Mutating a minibinder against a PadR family regulator

A leucine at the start of a target helix marked the binding site, with a histidine and two glutamates following it along the surface. The target was a PadR family transcriptional regulator from Micrococcales, and the binder was an 84-residue helical miniprotein. Every structure and binding outcome here was computed, and none came from an experiment.

Target sequence: MTIDWVSELTRAALPRAILTVLSTQQQHGYAMLELLKRHGFERIKGGTLYPLLRRLEEQGLVGHSWEHDASGPGRKVFSLTLLGHEELERSTLAWNHMTDTLASLRTGHQDIS

Starting binder: MSLSELERRQAERVLRFMRLFVEQMRRNRGASEEEWRRSLRRSRRVVYRLIARAARETGNPELARELDAMLERVVREAEEERRQ

Predicted starting complex, target first:
């Protein structure tokens, strides 16, 4: 048995992936789902995506607005808040730091004291 | 990295967030007054924290005062655009 490292890393990356998508343009939830699937989150479903979006909204990282056609129902449009942009930068640093930490373990020169 | 390079990088980061601030407030022009004001306050606080961080990391309070003055202008302009 081997660890499915791609799956584990994909799961860990999903919140950051959402922030990244929204950092480039606002998106309807369905469009975000399809975009994420095309870029390697193939098994993601609305049952995973929407609860995570709600949590990110509760944390103030993601906001929403309603887009209304003249005769159609409103559609929720998600966007990245300034706090969300700040968090995306923090997550990038955290990801890079973990990479450096793992590399330092390989060299055996890490200062333990 | 030199102190002047650190100051430049920190200023550039704050200026980028000010541009994002303007874009967000314009995008949210259709929100209720309460929602727009809440978004404004939250976003202003983010930029203020970045300015404070820049002052701490560079040891340069004059840079922070300059960035604070720019933030106040950005906020005023966003409020004016909403009233139009």
């Amino acid at each position: 048995m081997t660890i499915d490292w791609v799956s584990e890393l994909t799961r860990a990356a999903l919140p950051r992936a959402i922030l990244t998508v929204l950092s480039t343009q606002q998106q309807h939830g369905y469009a975000m789902l399809e975009l994420l699937k095309r870029h390697g989150f193939e098994r993601i479903k609305g049952g995973t995506l929407y609860p995570l979006l709600r949590r990110l909204e509760e944390q103030g990282l993601v906001g929403h607005s309603w887009e209304h056609d003249a005769s159609g129902p409103g559609r929720k449009v998600f966007s990245l808040t300034l706090l969300g942009h700040e968090e995306l930068e923090r997550s990038t640093l955290a990801w890079n730091h973990m990479t450096d930490t793992l590399a330092s373990l390989r060299t055996g020169h890490q200062d333990i004291s | 990295m030199s102190l002047s390079e650190l100051e430049r990088r920190q200023a550039e980061r704050v200026l980028r967030f000010m541009r994002l601030f303007v874009e967000q407030m314009r995008r949210n022009r259709g929100a209720s007054e309460e929602e727009w004001r809440r978004s404004l306050r939250r976003s202003r606080r983010v930029v203020y924290r970045l300015i404070a961080r820049a002052a701490r990391e560079t040891g340069n309070p004059e840079l922070a005062r300059e960035l604070d003055a720019m933030l106040e202008r950005v906020v005023r302009e966003a409020e004016e655009e909403r009233r139009q």

In the starting model, the first baseline, that leucine, Leu82, lay among binder residues Phe21 and Gln24 from helix 1 and Ser43 and Val46 from helix 2. The binder's Phe17 and Leu20 covered target His85. Its Arg13 and Arg16 formed salt bridges with target Glu89, as did its Arg49 with target Glu86.

The first candidate, R16L/L20E, replaced the Arg16 that paired with target Glu89 and the Leu20 that rested on target His85. It scored far below the baseline, and the binder could not be placed reliably. Removing a positive charge and adding a negative one probably suited this acidic surface poorly, although the two effects could not be separated.

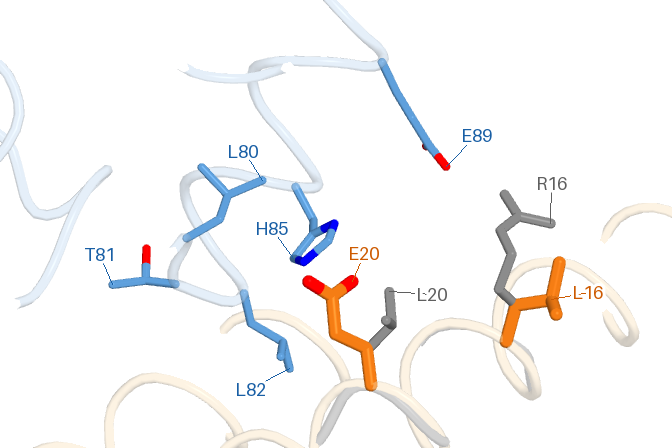
R16L/L20E is overlaid on the baseline pose near target Leu80, Thr81, Leu82, His85 and Glu89, with old side chains gray, new ones orange and target residues blue. In every panel, a dashed line is a polar contact in that particular model; a bond that most other predictions lack is treated as absent in the text.

L20D/S43T changed the same leucine on target His85, along with Ser43, which lay against target Leu82. The candidate was predicted to bind far more weakly. No dependable complex emerged. Aspartate offers little nonpolar surface to a histidine ring, and the branched threonine might have crowded Leu82, so either could have contributed.

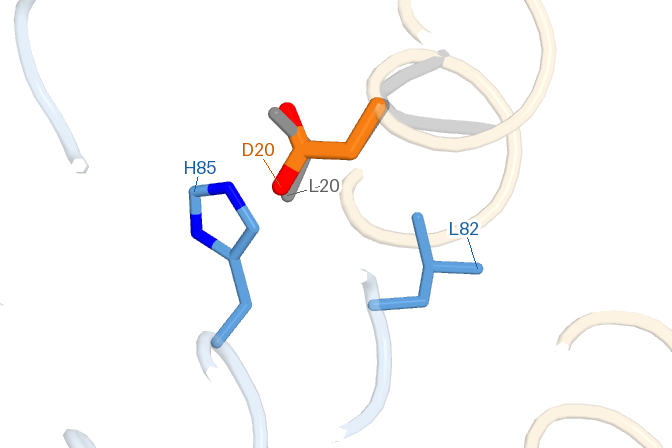
L20D is superimposed on the baseline pose beside target Leu82 and His85.

In helix 2, R49D/L50R reversed the charge of Arg49, the partner of target Glu86, and replaced Leu50, which only grazed that glutamate. The pair was predicted to be deleterious. Arg50 formed salt bridges with target Glu86 and Glu89, but Asp49 held no stable contact and binder Val46 lost its packing against Glu86. Moving the positive charge along by one residue apparently did not make up for the original arrangement.

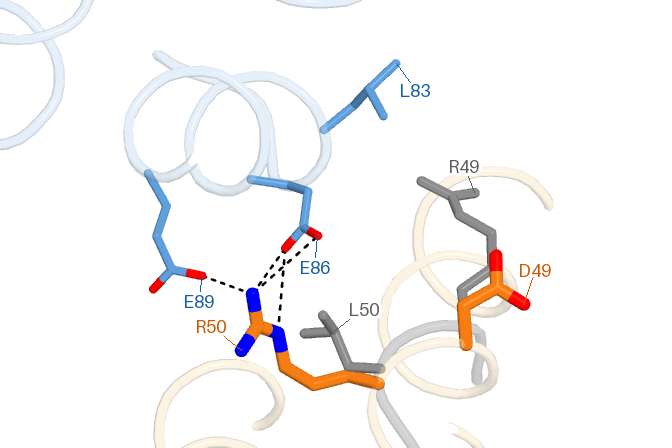
R49D/L50R is shown with target Leu83, Glu86 and Glu89.

F17H/Q24W altered Phe17, which lay across target His85, Glu86 and Glu89, and Gln24, which touched target Thr81 and Leu82 and hydrogen-bonded to the Leu82 backbone. This candidate scored far below the baseline. Its position on the target was uncertain. The smaller, more polar histidine may have been a poor substitute for a phenyl ring, or tryptophan may have been too bulky.

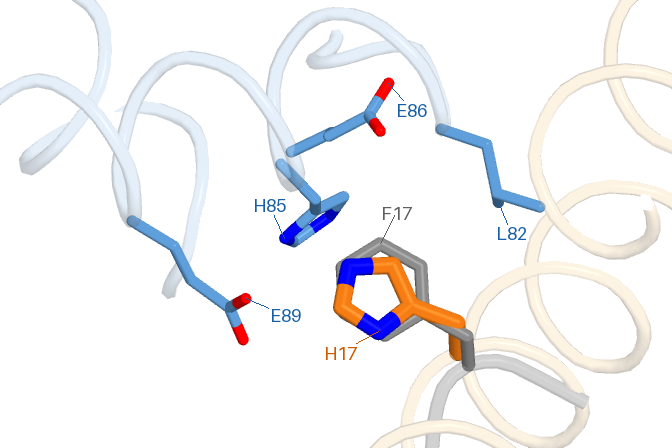
F17H is laid onto the baseline pose among target Leu82, His85, Glu86 and Glu89.

With R13Y/F21I, tyrosine replaced an arginine paired with target Glu89, and isoleucine replaced a phenylalanine resting on target Leu82. Predicted binding was much weaker, and the model settled on no trustworthy arrangement. Tyrosine cannot supply arginine's charge, and isoleucine has less reach than phenylalanine, which made both plausible causes.

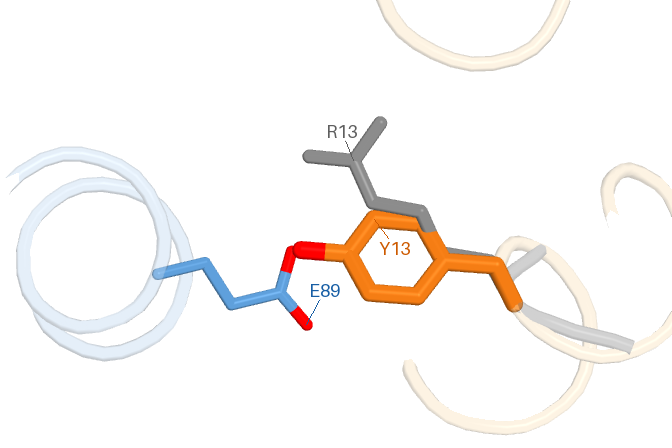
R13Y is overlaid on the baseline pose next to target Glu89.

V47M/P61Q changed Val47 in helix 2, which scarcely reached target Leu82, and Pro61 in helix 3, which had no lasting target contact. The candidate scored above the baseline, and both mutations were carried forward. Met47 packed against Leu82, while Gln61 stayed off the target. The longer, flexible methionine plausibly filled space beside the leucine, though removing a helical proline might also have helped the fold.

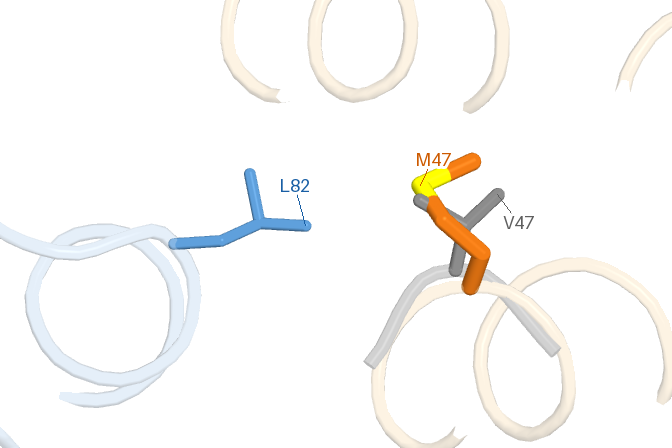
V47M is shown beside target Leu82.

On this new baseline, R13N/R27L replaced Arg13, paired with target Glu89, and Arg27 of helix 1, which here lay against target Ser79 and hydrogen-bonded to the backbone of target Leu80. The candidate was predicted to bind more weakly. Asn13 only brushed Glu89, and Leu27 hardly reached target Gln26. Binder Arg53 picked up a salt bridge to Glu89, seemingly too little to offset the lost arginine contacts.

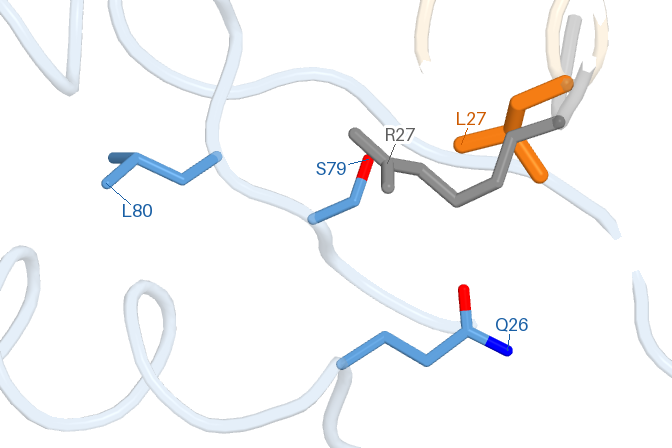
R27L appears with target Gln26, Ser79 and Leu80.

M1S/Q24I changed the N-terminal Met1, which made no regular target contact, and Gln24, which touched target Thr81 and hydrogen-bonded to the Leu82 backbone. The combination was predicted to be strongly deleterious. It gave no reliable complex. Isoleucine cannot make glutamine's side-chain hydrogen bond, but with no contacts to inspect, the drop could not be assigned to that loss or to either mutation.

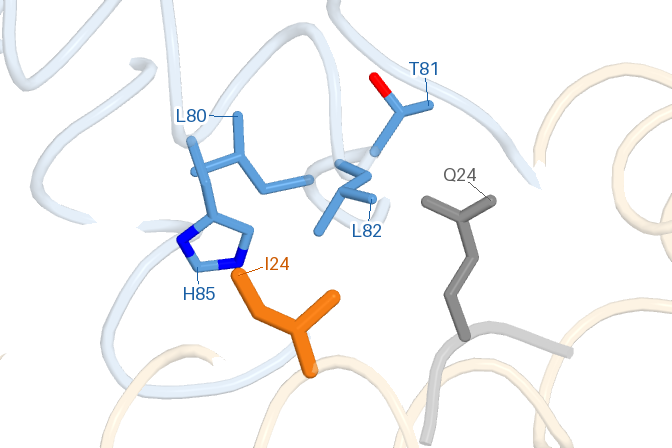
Q24I is superimposed on the baseline pose near target Leu80, Thr81, Leu82 and His85.

F17S/L20F removed the ring of Phe17, which now spanned target Leu82, His85, Glu86 and Glu89, and put a ring in place of Leu20, on His85. It scored far below the baseline, with no convincing placement on the target. Serine probably left much of the helix face uncovered, and a phenylalanine one turn away either failed to compensate or added its own crowding.

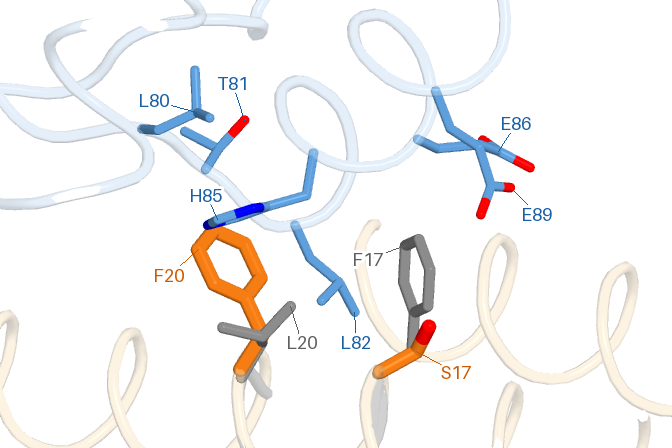
F17S/L20F is laid onto the baseline pose with target Leu80, Thr81, Leu82, His85, Glu86 and Glu89.

Q24S/R27S shortened Gln24, which met target Thr81 and the Leu82 backbone, and Arg27, which met target Ser79 and the Leu80 backbone. Weaker binding was predicted. Neither serine kept a consistent contact with the target. Serine can form hydrogen bonds, but it was probably too short to do so from these positions.

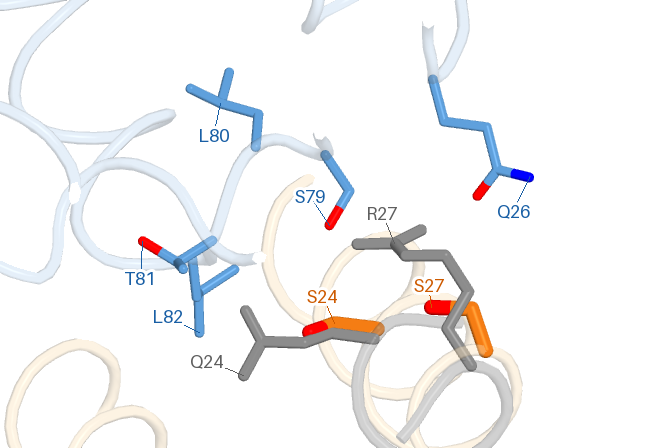
Q24S/R27S is shown with target Gln26, Ser79, Leu80, Thr81 and Leu82.

S43A/R49A put alanines at Ser43, against target Leu82, and Arg49, paired with target Glu86. The candidate scored below the baseline. Ala43 only skimmed Leu82, Ala49 had no stable contact, and binder Val46 again came away from Glu86. That packing had now been lost with both replacements of Arg49, suggesting that the salt bridge helped hold helix 2 against the glutamate.

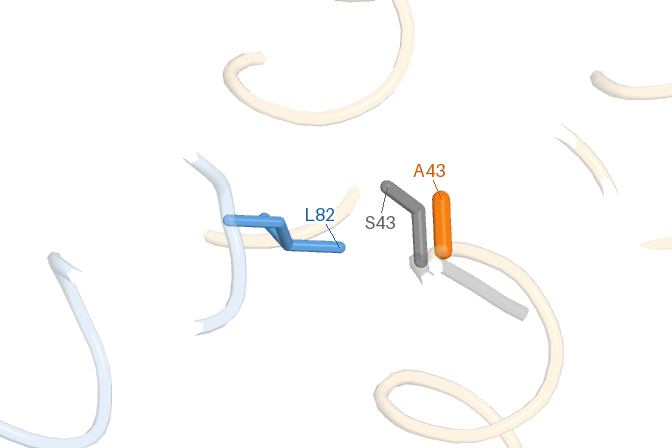
S43A appears next to target Leu82.

Back in helix 1, R16Q/F17L neutralized Arg16, a partner of target Glu89, and replaced the Phe17 ring over target Leu82, His85, Glu86 and Glu89. These mutations were predicted to be highly deleterious, and the binding mode was left unresolved. Leucine is still hydrophobic, so the result hinted that the broad ring at position 17, the charge at position 16, or both were needed.

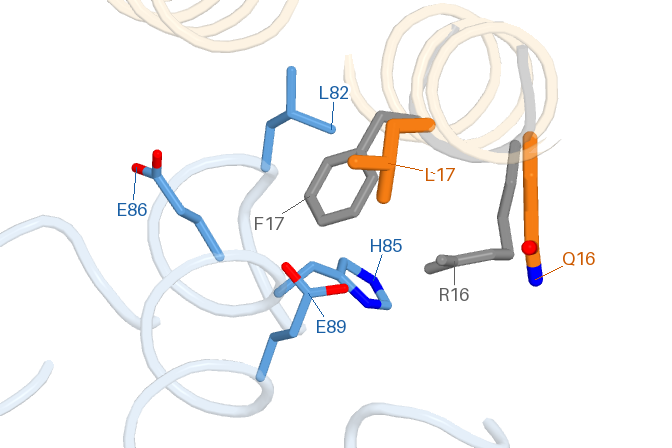
R16Q/F17L is overlaid on the baseline pose beside target Leu82, His85, Glu86 and Glu89.

Q24I/S39I replaced Gln24, with its contacts to target Thr81 and the Leu82 backbone, and Ser39 in helix 2, which had no persistent target contact. The candidate was predicted to bind more tightly and became the baseline. Ile24 packed against Thr81 and Leu82 without the hydrogen bond, Ile39 stayed off the target, and binder Arg13 added packing against target Glu89. Nonpolar contact seemed to suit position 24 here, yet the same Q24I had scored far below the baseline alongside M1S. The accompanying mutation therefore appeared to matter, in a way the target contacts did not explain.

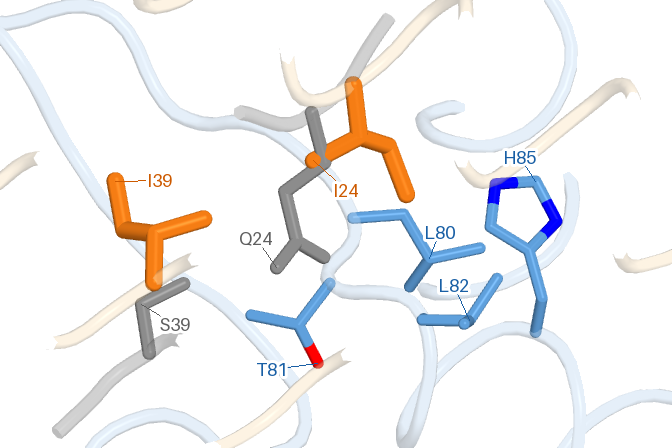
Q24I/S39I is shown with target Leu80, Thr81, Leu82 and His85.

S43E/E79I lengthened Ser43, against target Leu82, and replaced binder Glu79 in helix 3, which lay outside the interface. The pair was predicted to be neutral and was not kept. Glu43 packed against Leu82 and hydrogen-bonded to its backbone, binder Arg42 reached target Thr81, and Ile79 made no lasting contact. Those gains may have been offset as binder Phe17 lost touch with Leu82 and binder Val46 with target Leu83.

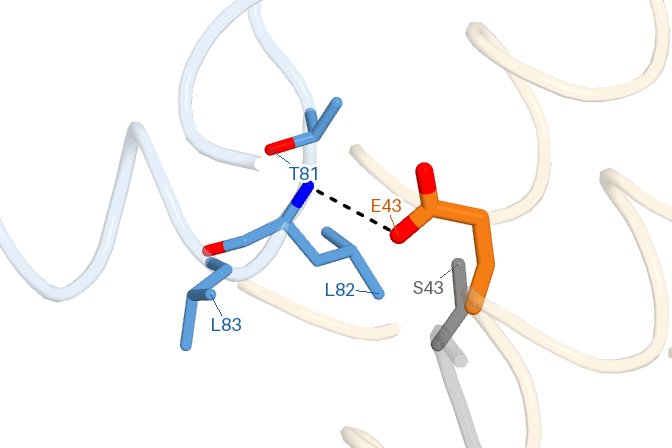
S43E is drawn with target Thr81, Leu82 and Leu83.

S43E/R82Y combined the same mutation beside target Leu82 with one at binder Arg82, also outside the interface in helix 3. It scored about level with the baseline, which stayed in place. Glu43 touched target Thr81 and Leu82 and repeated the backbone hydrogen bond, while Tyr82 remained off the target. The same Phe17 and Val46 contacts disappeared, as did the packing of binder Arg13 against target Glu89. Glutamate suits the free backbone amides at the start of a helix, but here it seemed only to trade some contacts for others.

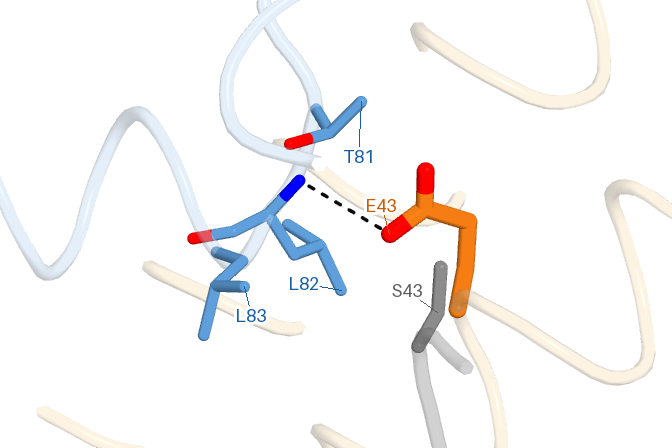
S43E in this candidate appears beside target Thr81, Leu82 and Leu83.

S43N/L50F enlarged Ser43, on target Leu82, and Leu50, at the fringe of target Glu86. The candidate was predicted to bind far more weakly. Asn43 still touched Leu82, and Phe50 packed against Leu82 and Glu86. Binder Arg49 lost its salt bridge to Glu86, which paired with binder Arg13 and Arg53 instead. The new ring may have disturbed the charge pairing, but the contacts did not account for so large a drop.

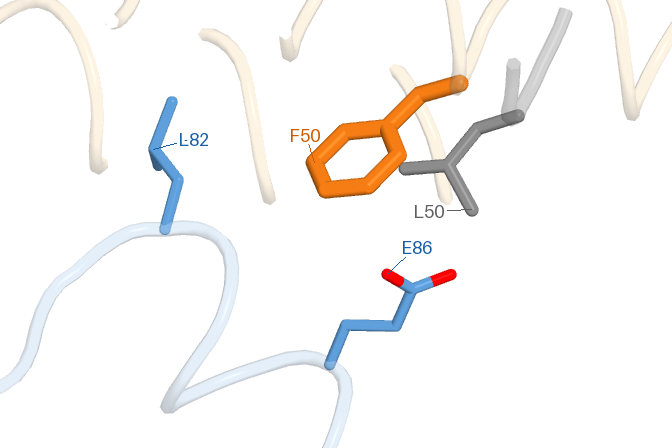
L50F is shown with target Leu82 and Glu86.

The best design overall was the Q24I/S39I candidate, which carried Q24I/S39I/V47M/P61Q relative to the start. It scored far above the starting binder, and its interface was predicted with confidence.

Final binder: MSLSELERRQAERVLRFMRLFVEIMRRNRGASEEEWRRILRRSRRVMYRLIARAARETGNQELARELDAMLERVVREAEEERRQ

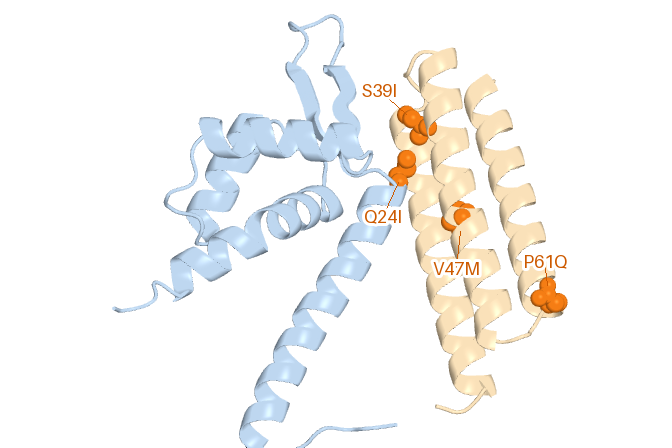
The whole final complex shows the target in pale blue and the binder in pale orange, with the Q24I/S39I/V47M/P61Q side chains as orange spheres.

Taken together, the predictions favored a largely nonpolar pocket around target Leu82, built from binder Phe17, Phe21, Ile24, Val46 and Met47, with Phe17 and Leu20 covering target His85. Met47 and Ile24 arrived with Gln61 and Ile39, respectively, so each was supported only as part of its pair. At binder position 43, serine sufficed and glutamate was tolerated without gain.

Beside that pocket, the predictions favored long, positive side chains: binder Arg13 and Arg16 for target Glu89, and binder Arg49 for target Glu86. Keeping binder Arg27 also looked safer, although it was not among the final design's main contacts. Because mutations came in pairs, the warnings applied to combinations. The predictions disfavored those that put an acid at binder position 20 or 49, removed the phenyl ring at 17 or 21, shortened the interface arginines, or introduced an aromatic ring at 20, 24 or 50.